The starting design is an 80-residue helical minibinder set against a HEPN domain-containing protein from Rhodobacterales. Every structure and binding effect described here is computed, not measured.

Target sequence: MANEDKYSAVGLFNYAHSYAASAIELEGSSIDATHPDAVVYYLYFHAIELYLKSYLLAYGNTAEQLRQKYGHNVRKLANACAALGLTLEDGDVQVIDLMKETDNVISSRYLRTGHHTRLPFIAFQETCYRLHEQICTKAYEKVGGQRRPVLRISKKNTLIRPHADH

Starting binder sequence: QTISEVYSNILLDIMELRNPDISEEAIEDARRALEAYKRGDKEEFRRYFKKLDDDEQRDILLGLIGLFGATEEEIEELLN

Backbone model:
């Protein structure tokens, strides 16, 4: 895949959807006794970053501008999206802050595995859903005739564990 | 294909998406570091890991924690 194909609004949107959908499927699997929670959070983390980047590309940013202005700073990415009209609920801000906190811990070599588990899966799933729904139309604005992906949320996202967040 | 091969491929794919200018050599170095990690070969891991830039190193560490379940102690030993 050429780098230009990879960094189009629709290209990154499709990758974001693939990772979010995979996280939801793994989270909801009742037969996968070996699927680790960390994998699900990892997929949600990168899906959210890619959704935000896709929105900025759709508004005319280039891949180089995203790297120079924001890097991988998910808080800066989210703020830039909000300035362009993307709505972030309080739960989305909490998820984004946790993602940035986790990244800061790794950067400082003060590693704390499990940082990203301080919020339940449903928080990440809801953020992915809200981002997908707001970004899809803009990401596909200049792509005619293509089928648009649907992000299906799971009604059974609490089935894996009896969880205190109930 | 084994689950660990799937996870390695996901990690490397995400590295490419996050680092648009990444060279083929950097991807191969990352692959070799991941293979060394899976074998428990800390010296070989460090040899290839140190060739990567800061962002690439961060991506490897995030993937070791998220995809491979590395503990804080394991990461500290790798980076020693």
């Amino acid at each position: 895949m050429a780098n230009e194909d990879k960094y189009s609004a629709v290209g990154l949107f499709n990758y974001a959807h693939s990772y979010a959908a995979s996280a939801i499927e793994l989270e909801g699997s009742s037969i996968d006794a070996t699927h680790p929670d960390a994998v699900v959070y990892y997929l949600y983390f990168h899906a959210i970053e890619l959704y935000l980047k896709s929105y900025l590309l759709a508004y005319g940013n280039t891949a180089e501008q995203l790297r120079q202005k924001y890097g991988h700073n998910v808080r800066k990415l989210a703020n830039a999206c909000a300035a362009l009209g993307l709505t972030l609920e309080d739960g989305d801000v909490q998820v984004i802050d946790l993602m940035k906190e986790t990244d800061n811990v790794i950067s400082s070599r003060y590693l704390r595995t499990g940082h990203h588990t301080r919020l339940p899966f449903i928080a990440f799933q809801e953020t992915c859903y809200r981002l997908h729904e707001q970004i899809c139309t803009k990401a596909y604005e200049k792509v005619g005739g293509q089928r648009r992906p649907v992000l299906r949320i799971s009604k059974k996202n609490t089935l894996i564990r009896p969880h205190a967040d109930h | 294909q084994t689950i660990s091969e799937v996870y390695s491929n996901i990690l490397l794919d995400i590295m490419e998406l996050r680092n648009p200018d990444i060279s083929e050599e950097a991807i191969e170095d990352a692959r070799r570091a991941l293979e060394a990690y899976k074998r428990g070969d800390k010296e070989e891991f460090r040899r290839y890991f140190k060739k990567l830039d800061d962002d690439e190193q961060r991506d490897i560490l995030l993937g070791l924690i998220g995809l491979f379940g590395a503990t804080e102690e394991e990461i500290e030993e790798l980076l020693n």

On binder helix 1, Ile14 and Leu17 pack against a largely aromatic target surface that includes Tyr15, Tyr19, Tyr42 and His46, while Glu16 and Arg18 form salt bridges with target Lys6 and Glu49. Binder helix 4 lies along target Val39, Tyr42 and Ile106, and helix 5 reaches target Leu111.

Each variant mutates the incumbent, the best design so far, and is compared with it.

## Variant L62I

Would you expect L62I to help this binder engage the target?

Prediction: Yes, it should help. On binder helix 4, Leu62 packs against target Tyr42. Ile62 keeps that contact and adds target Ile106, although binder Leu67 loses touch with target Val39. The differently branched side chain may fit this hydrophobic patch better. L62I joins the incumbent.

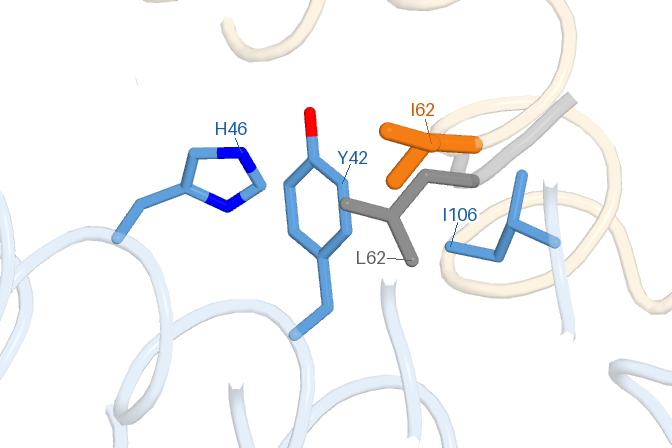
L62I beside target Tyr42, His46 and Ile106, with the old side chain gray, the new one orange and target residues blue. Here and below, any dashes link polar atoms that lie close in one sampled model; the discussion ignores those that don't recur across predictions.

## Variant D29N

Is D29N expected to be affinity-enhancing or affinity-reducing?

Prediction: Expected to be neither. Position 29, on binder helix 2, has no steady target contact as either Asp or Asn, which probably explains why its charge matters little. Asp29 stays.

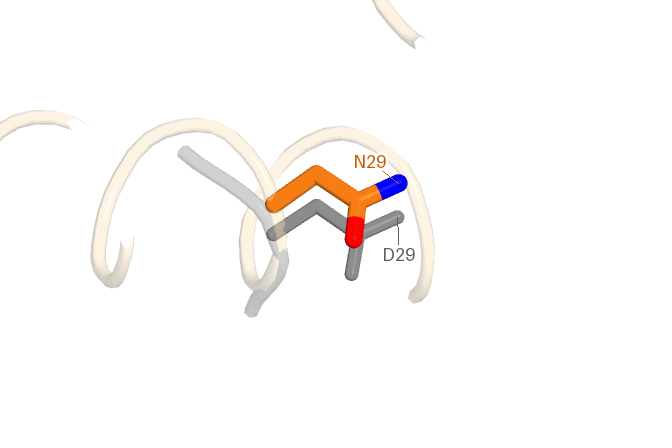
D29N, with no target residue near enough to draw.

## Variant R18I

Is R18I a neutral change as far as binding goes?

Prediction: No, it is expected to be detrimental. Arg18, on binder helix 1, forms a salt bridge with target Glu49, packs against target His72 and shares a backbone hydrogen bond with it. Ile18 keeps only the packing, and binder Glu16 loses its bridge to target Lys6. Other binder residues pick up His72 contacts, but these apparently cannot replace the charge pairs. Arg18 stays.

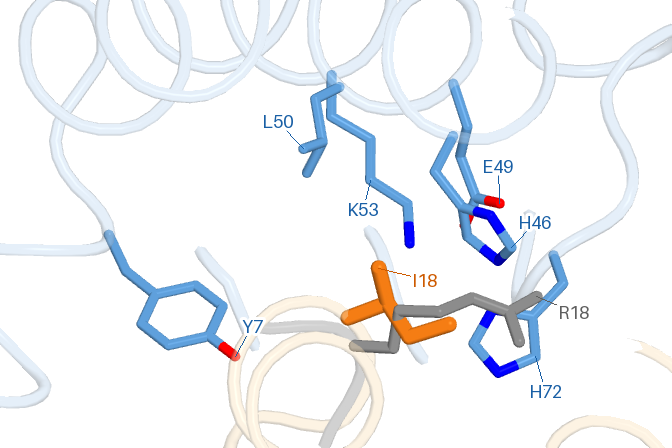
R18I among target residues including Glu49 and His72.

## Variant D13E/R58E

Is the D13E/R58E variant a stronger binder?

Prediction: Yes, it is modelled as stronger. On binder helix 1, Asp13 only grazes target Tyr19, whereas the longer Glu13 hydrogen-bonds to it and packs against target Tyr15. On helix 4, Arg58 hydrogen-bonds to target Ser107, while Glu58 merely brushes target Asp103 and Asn104. The extra reach at 13 is a plausible explanation, but neither mutation is tested alone. Both carry forward.

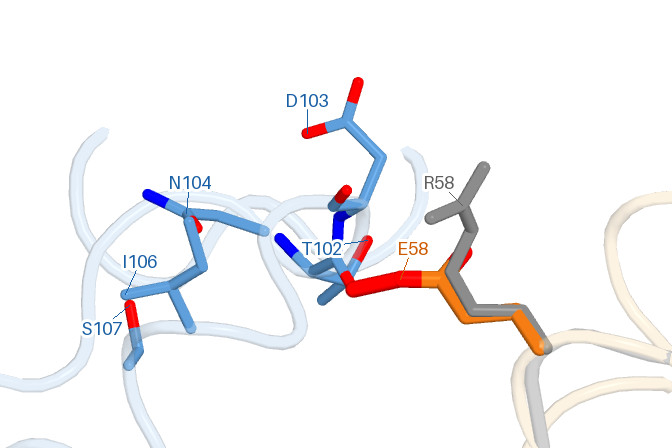
R58E near target Asp103, Asn104, Ile106 and Ser107.

## Variant L67M/E72Q

Should I prioritize L67M/E72Q when choosing which binders to make?

Prediction: No, predicted binding falls sharply. On binder helix 4, Met67 keeps leucine's contact with target Tyr42 and adds target Val39. On helix 5, Glu72 forms a salt bridge with target Arg109, but uncharged Gln72 only skims Arg109 and Arg112. The lost bridge, the more flexible methionine or both could be responsible. Neither mutation is kept.

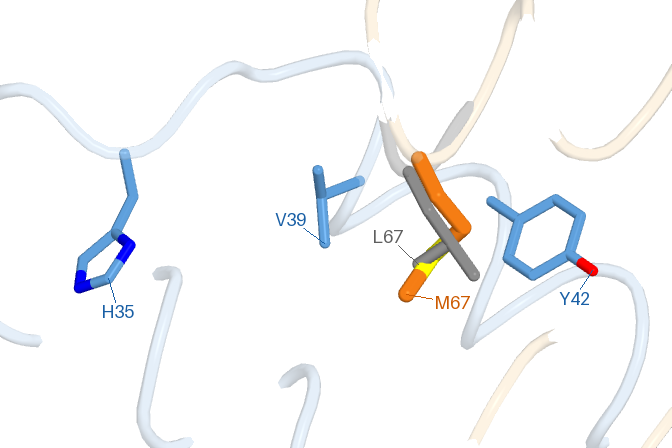
L67M beside target His35, Val39 and Tyr42.

## Variant P20V

Is P20V likely to hurt the interaction with the target?

Prediction: No, the interaction probably stays the same. In the binder loop after helix 1, Pro20 rests on target Tyr7. Val20 does too and adds target Ala63, while binder Ile62 gains target Asn104. Either small nonpolar residue seems adequate, and Pro20 stays.

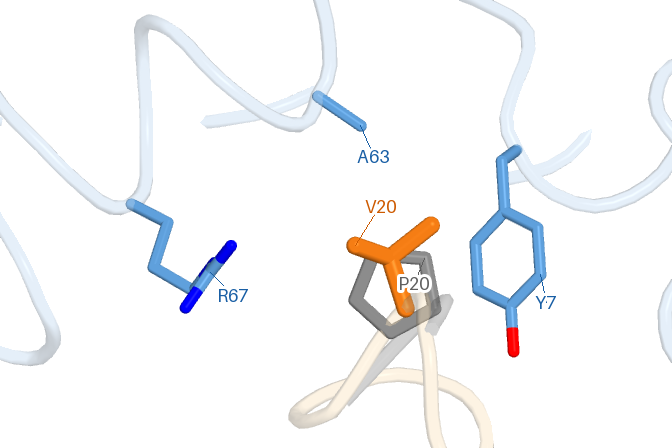
P20V near target Tyr7, Ala63 and Arg67.

## Variant D21N

Would you expect D21N to help this binder engage the target?

Prediction: No, modelled engagement seems unaffected. Asp21, in the same binder loop, forms a salt bridge with target Arg67, while Asn21 has no lasting target contact. The bridge appears dispensable, perhaps because water competes well for charges on a loop. Asp21 stays.

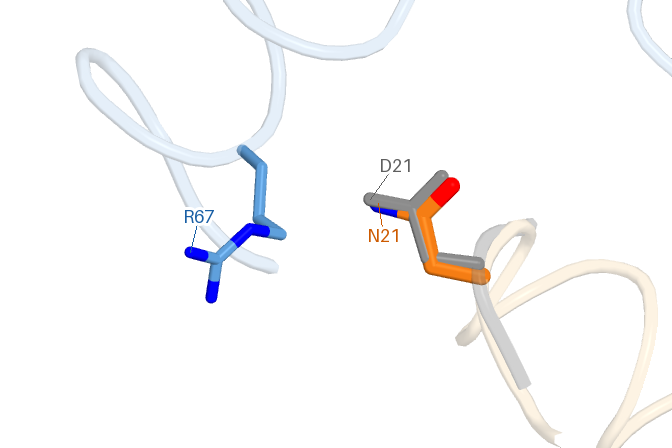
D21N beside target Arg67.

## Variant G66I

Is G66I expected to be affinity-enhancing or affinity-reducing?

Prediction: Expected to be strongly reducing. Gly66, on binder helix 4, makes a backbone-to-backbone hydrogen bond with target Val39. Ile66 packs against target Tyr42 instead, the binder shifts, and its Ile62 loses Tyr42, though new contacts form with target Ser107 and Leu111. Glycine's lack of a side chain probably permits a close approach that isoleucine blocks. Gly66 stays.

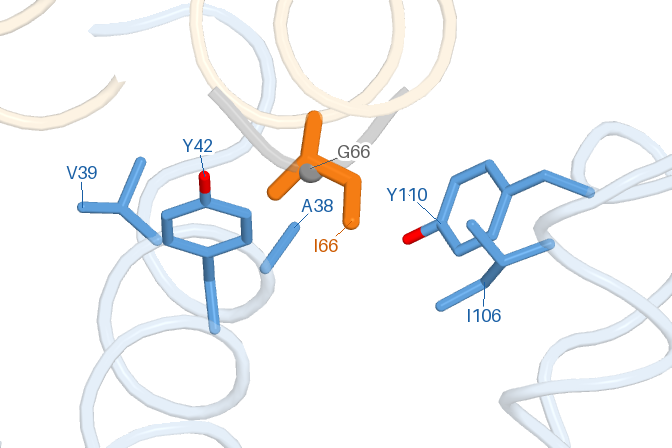
G66I among target Ala38, Val39, Tyr42, Ile106 and Tyr110.

## Variant E13L

Is E13L a neutral change as far as binding goes?

Prediction: No, it is predicted to be highly detrimental. Like Glu13, binder Leu13 packs against target Tyr15, and it adds target Lys6, but it cannot hydrogen-bond to target Tyr19. Contacts gained by binder Leu17, Pro20 and Glu58 do not compensate. Together with the shorter aspartate's poor contact, this suggests that position 13 needs both reach and a polar tip. Glu13 stays.

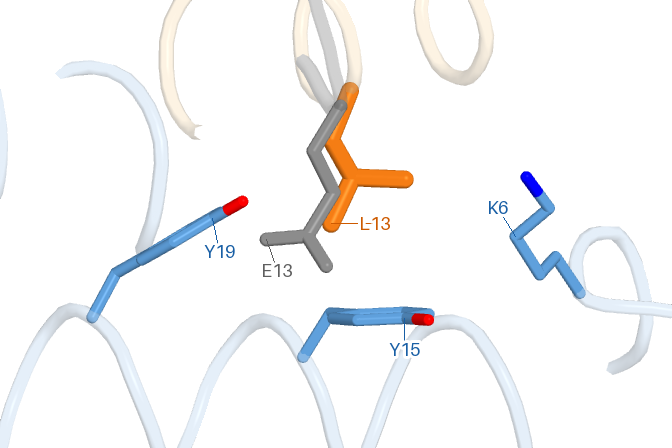
E13L beside target Lys6, Tyr15 and Tyr19.

## Variant I65Y

Is the I65Y variant a stronger binder?

Prediction: No, it should bind about as well. Ile65, on binder helix 4, lightly touches target Ala38, Val105 and Ser108. The larger Tyr65 packs against target Ser108 and Arg112, but covering these polar residues may offer little net benefit. Ile65 stays.

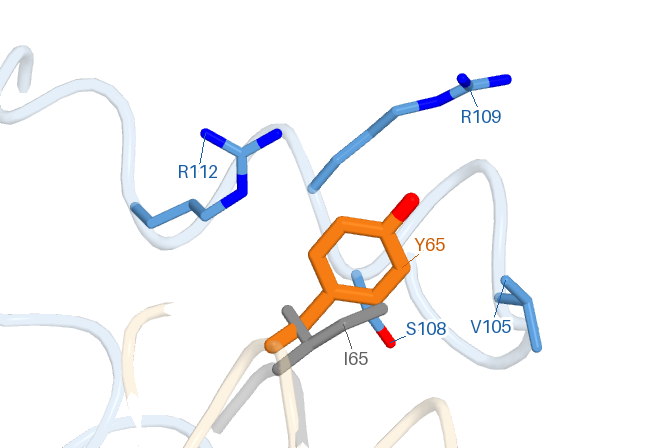
I65Y near target Val105, Ser108, Arg109 and Arg112.

## Variant L67A

Should I prioritize L67A when choosing which binders to make?

Prediction: No, computed binding drops steeply. Binder Ala67 still touches target Tyr42, as leucine does. Binder Asp21 loses its bridge to target Arg67, but D21N suggests that this costs little. The contacts leave the drop unexplained, though leucine's bulk may fill the interface or support helix 4. Leu67 stays.

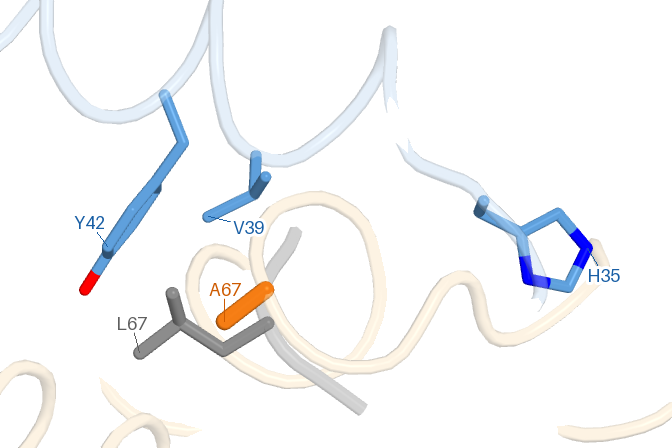
L67A beside target His35, Val39 and Tyr42.

## Variant I62F

Is I62F likely to hurt the interaction with the target?

Prediction: No, it should actually help. In the incumbent, binder Ile62 packs steadily against only target Tyr42. Phe62 reaches target Tyr42, Phe45, His46, Thr102 and Ile106. Binder Gln57 also gains a hydrogen bond to target Arg109, and binder Glu58 engages target Ile106 and Ser107. The ring seems to fill an aromatic-lined pocket that leucine and isoleucine only partly occupy. I62F joins the incumbent.

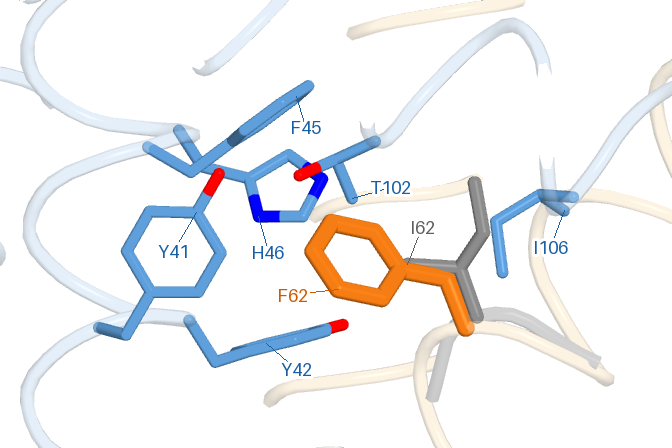
I62F among target Tyr41, Tyr42, Phe45, His46, Thr102 and Ile106.

## Variant L79H

Would you expect L79H to help this binder engage the target?

Prediction: No, computed engagement is about the same. At position 79 on binder helix 5, leucine and histidine both pack against target Arg109, so this contact seems tolerant of either. Elsewhere, binder Asp21 comes near the like-charged target Glu64. Leu79 stays.

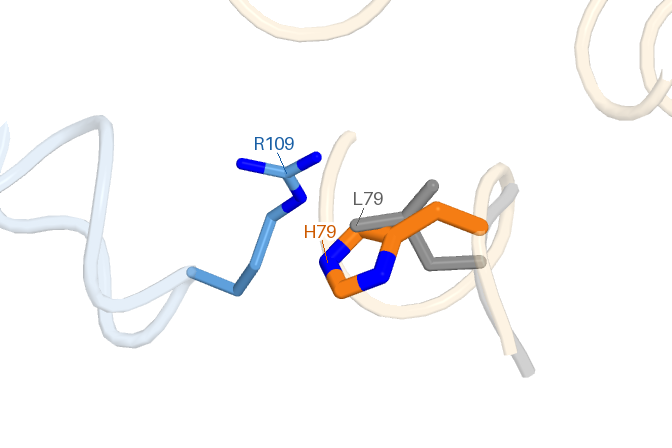
L79H beside target Arg109.

## Variant D55K

Is D55K expected to be affinity-enhancing or affinity-reducing?

Prediction: Expected to be neither. Asp55, on binder helix 4, forms a salt bridge with target Arg67. Lys55 gives this up and just grazes target His72, while binder Arg18 gains packing against target His46. The bridge may be worth little, or the new packing may offset its loss. Asp55 stays.

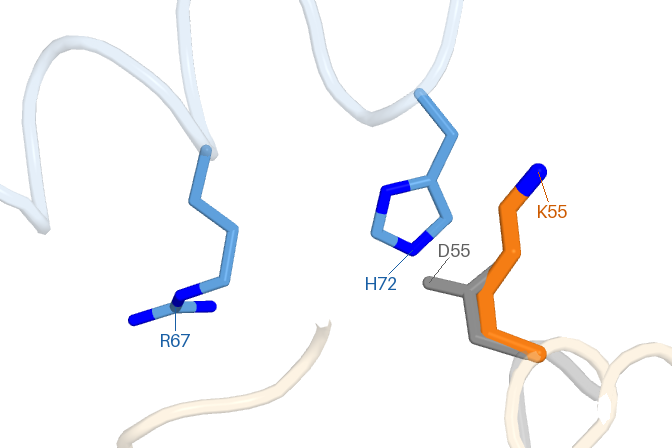
D55K near target Arg67 and His72.

## Variant F68R/I75S

Is F68R/I75S a neutral change as far as binding goes?

Prediction: No, it is modelled as severely detrimental. Phe68, on binder helix 4, only brushes target His35, and Arg68 has no steady target contact. On helix 5, Ser75 still touches target Leu111, as isoleucine does. Binder Leu67 loses a backbone hydrogen bond to target His35, while binder Arg18 gains target His46. Replacing two hydrophobic residues with polar ones may loosen this part of the binder, but their effects cannot be separated. Neither is kept.

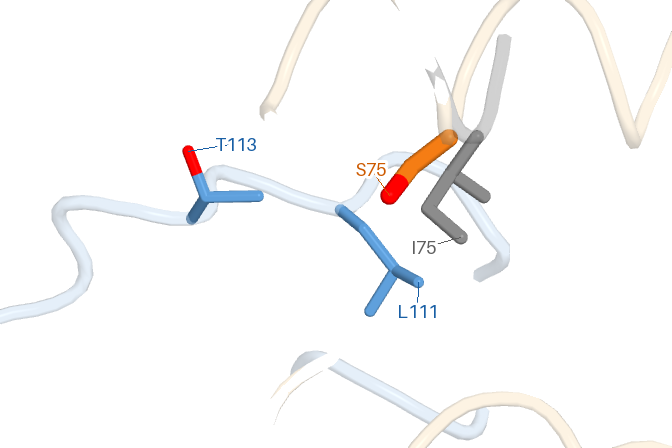
I75S beside target Leu111 and Thr113.

## Variant D55R

Is the D55R variant a stronger binder?

Prediction: No, it is expected to bind about as well. Binder Arg55 trades aspartate's bridge with target Arg67 for packing against target His72. Binder Arg18 again gains target His46, and binder Glu72 moves from target Leu111 to Thr113. As with lysine, position 55 appears to tolerate charge reversal. Asp55 stays.

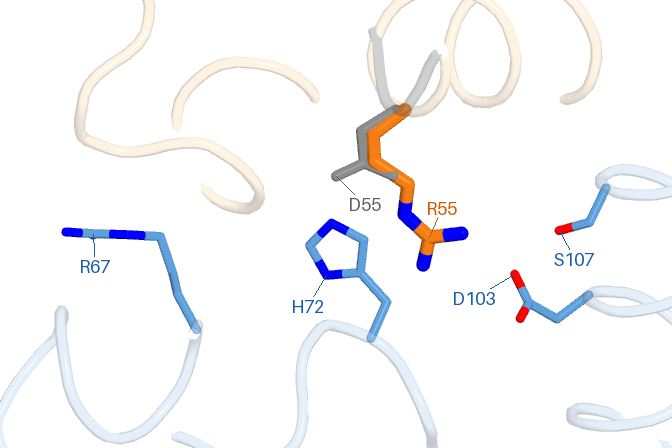
D55R near target Arg67, His72, Asp103 and Ser107.

## What this target wants

The best design carries D13E/R58E/L62F relative to the start. It is predicted to bind far better, and its modelled interface is a confident one.

Final binder sequence: QTISEVYSNILLEIMELRNPDISEEAIEDARRALEAYKRGDKEEFRRYFKKLDDDEQEDILFGLIGLFGATEEEIEELLN

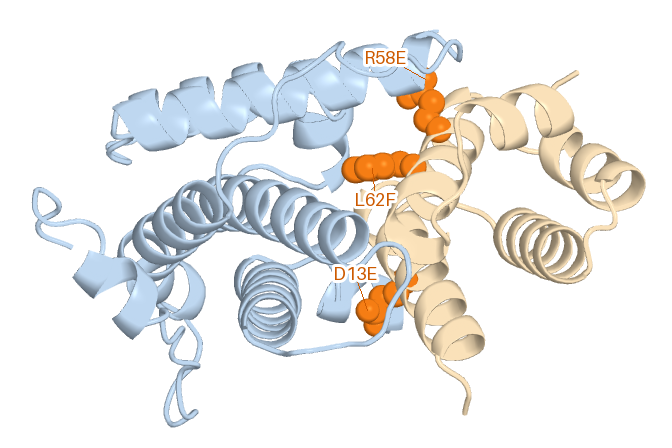
The final complex, with the target pale blue, the binder pale orange and side chains that differ from the start as orange spheres.

On binder helix 1, the predictions favor a long, polar Glu13 that reaches target Tyr19 and a positive Arg18 opposite target Glu49. Hydrophobic Ile14 and Leu17 cover the target's tyrosines, though neither is varied here.

On binder helix 4, they favor aromatic Phe62 in the pocket around target Tyr42, Phe45 and Ile106, glycine at 66 against the backbone of target Val39, and a full-sized leucine at 67. Binder Glu58 ends up engaging target Ser107 and Arg109, but lies near the like-charged Asp103, and its own contribution is unknown. Binder Phe68, Glu72 and Ile75 look worth keeping, on the evidence of paired mutations only.

The predictions argue against hydrophobic replacements at binder positions 13 and 18, bulk at 66 and trimming at 67. Positions 20, 21, 29, 55, 65 and 79 tolerate the substitutions tried, so a contact gained or a salt bridge lost does not by itself settle predicted binding.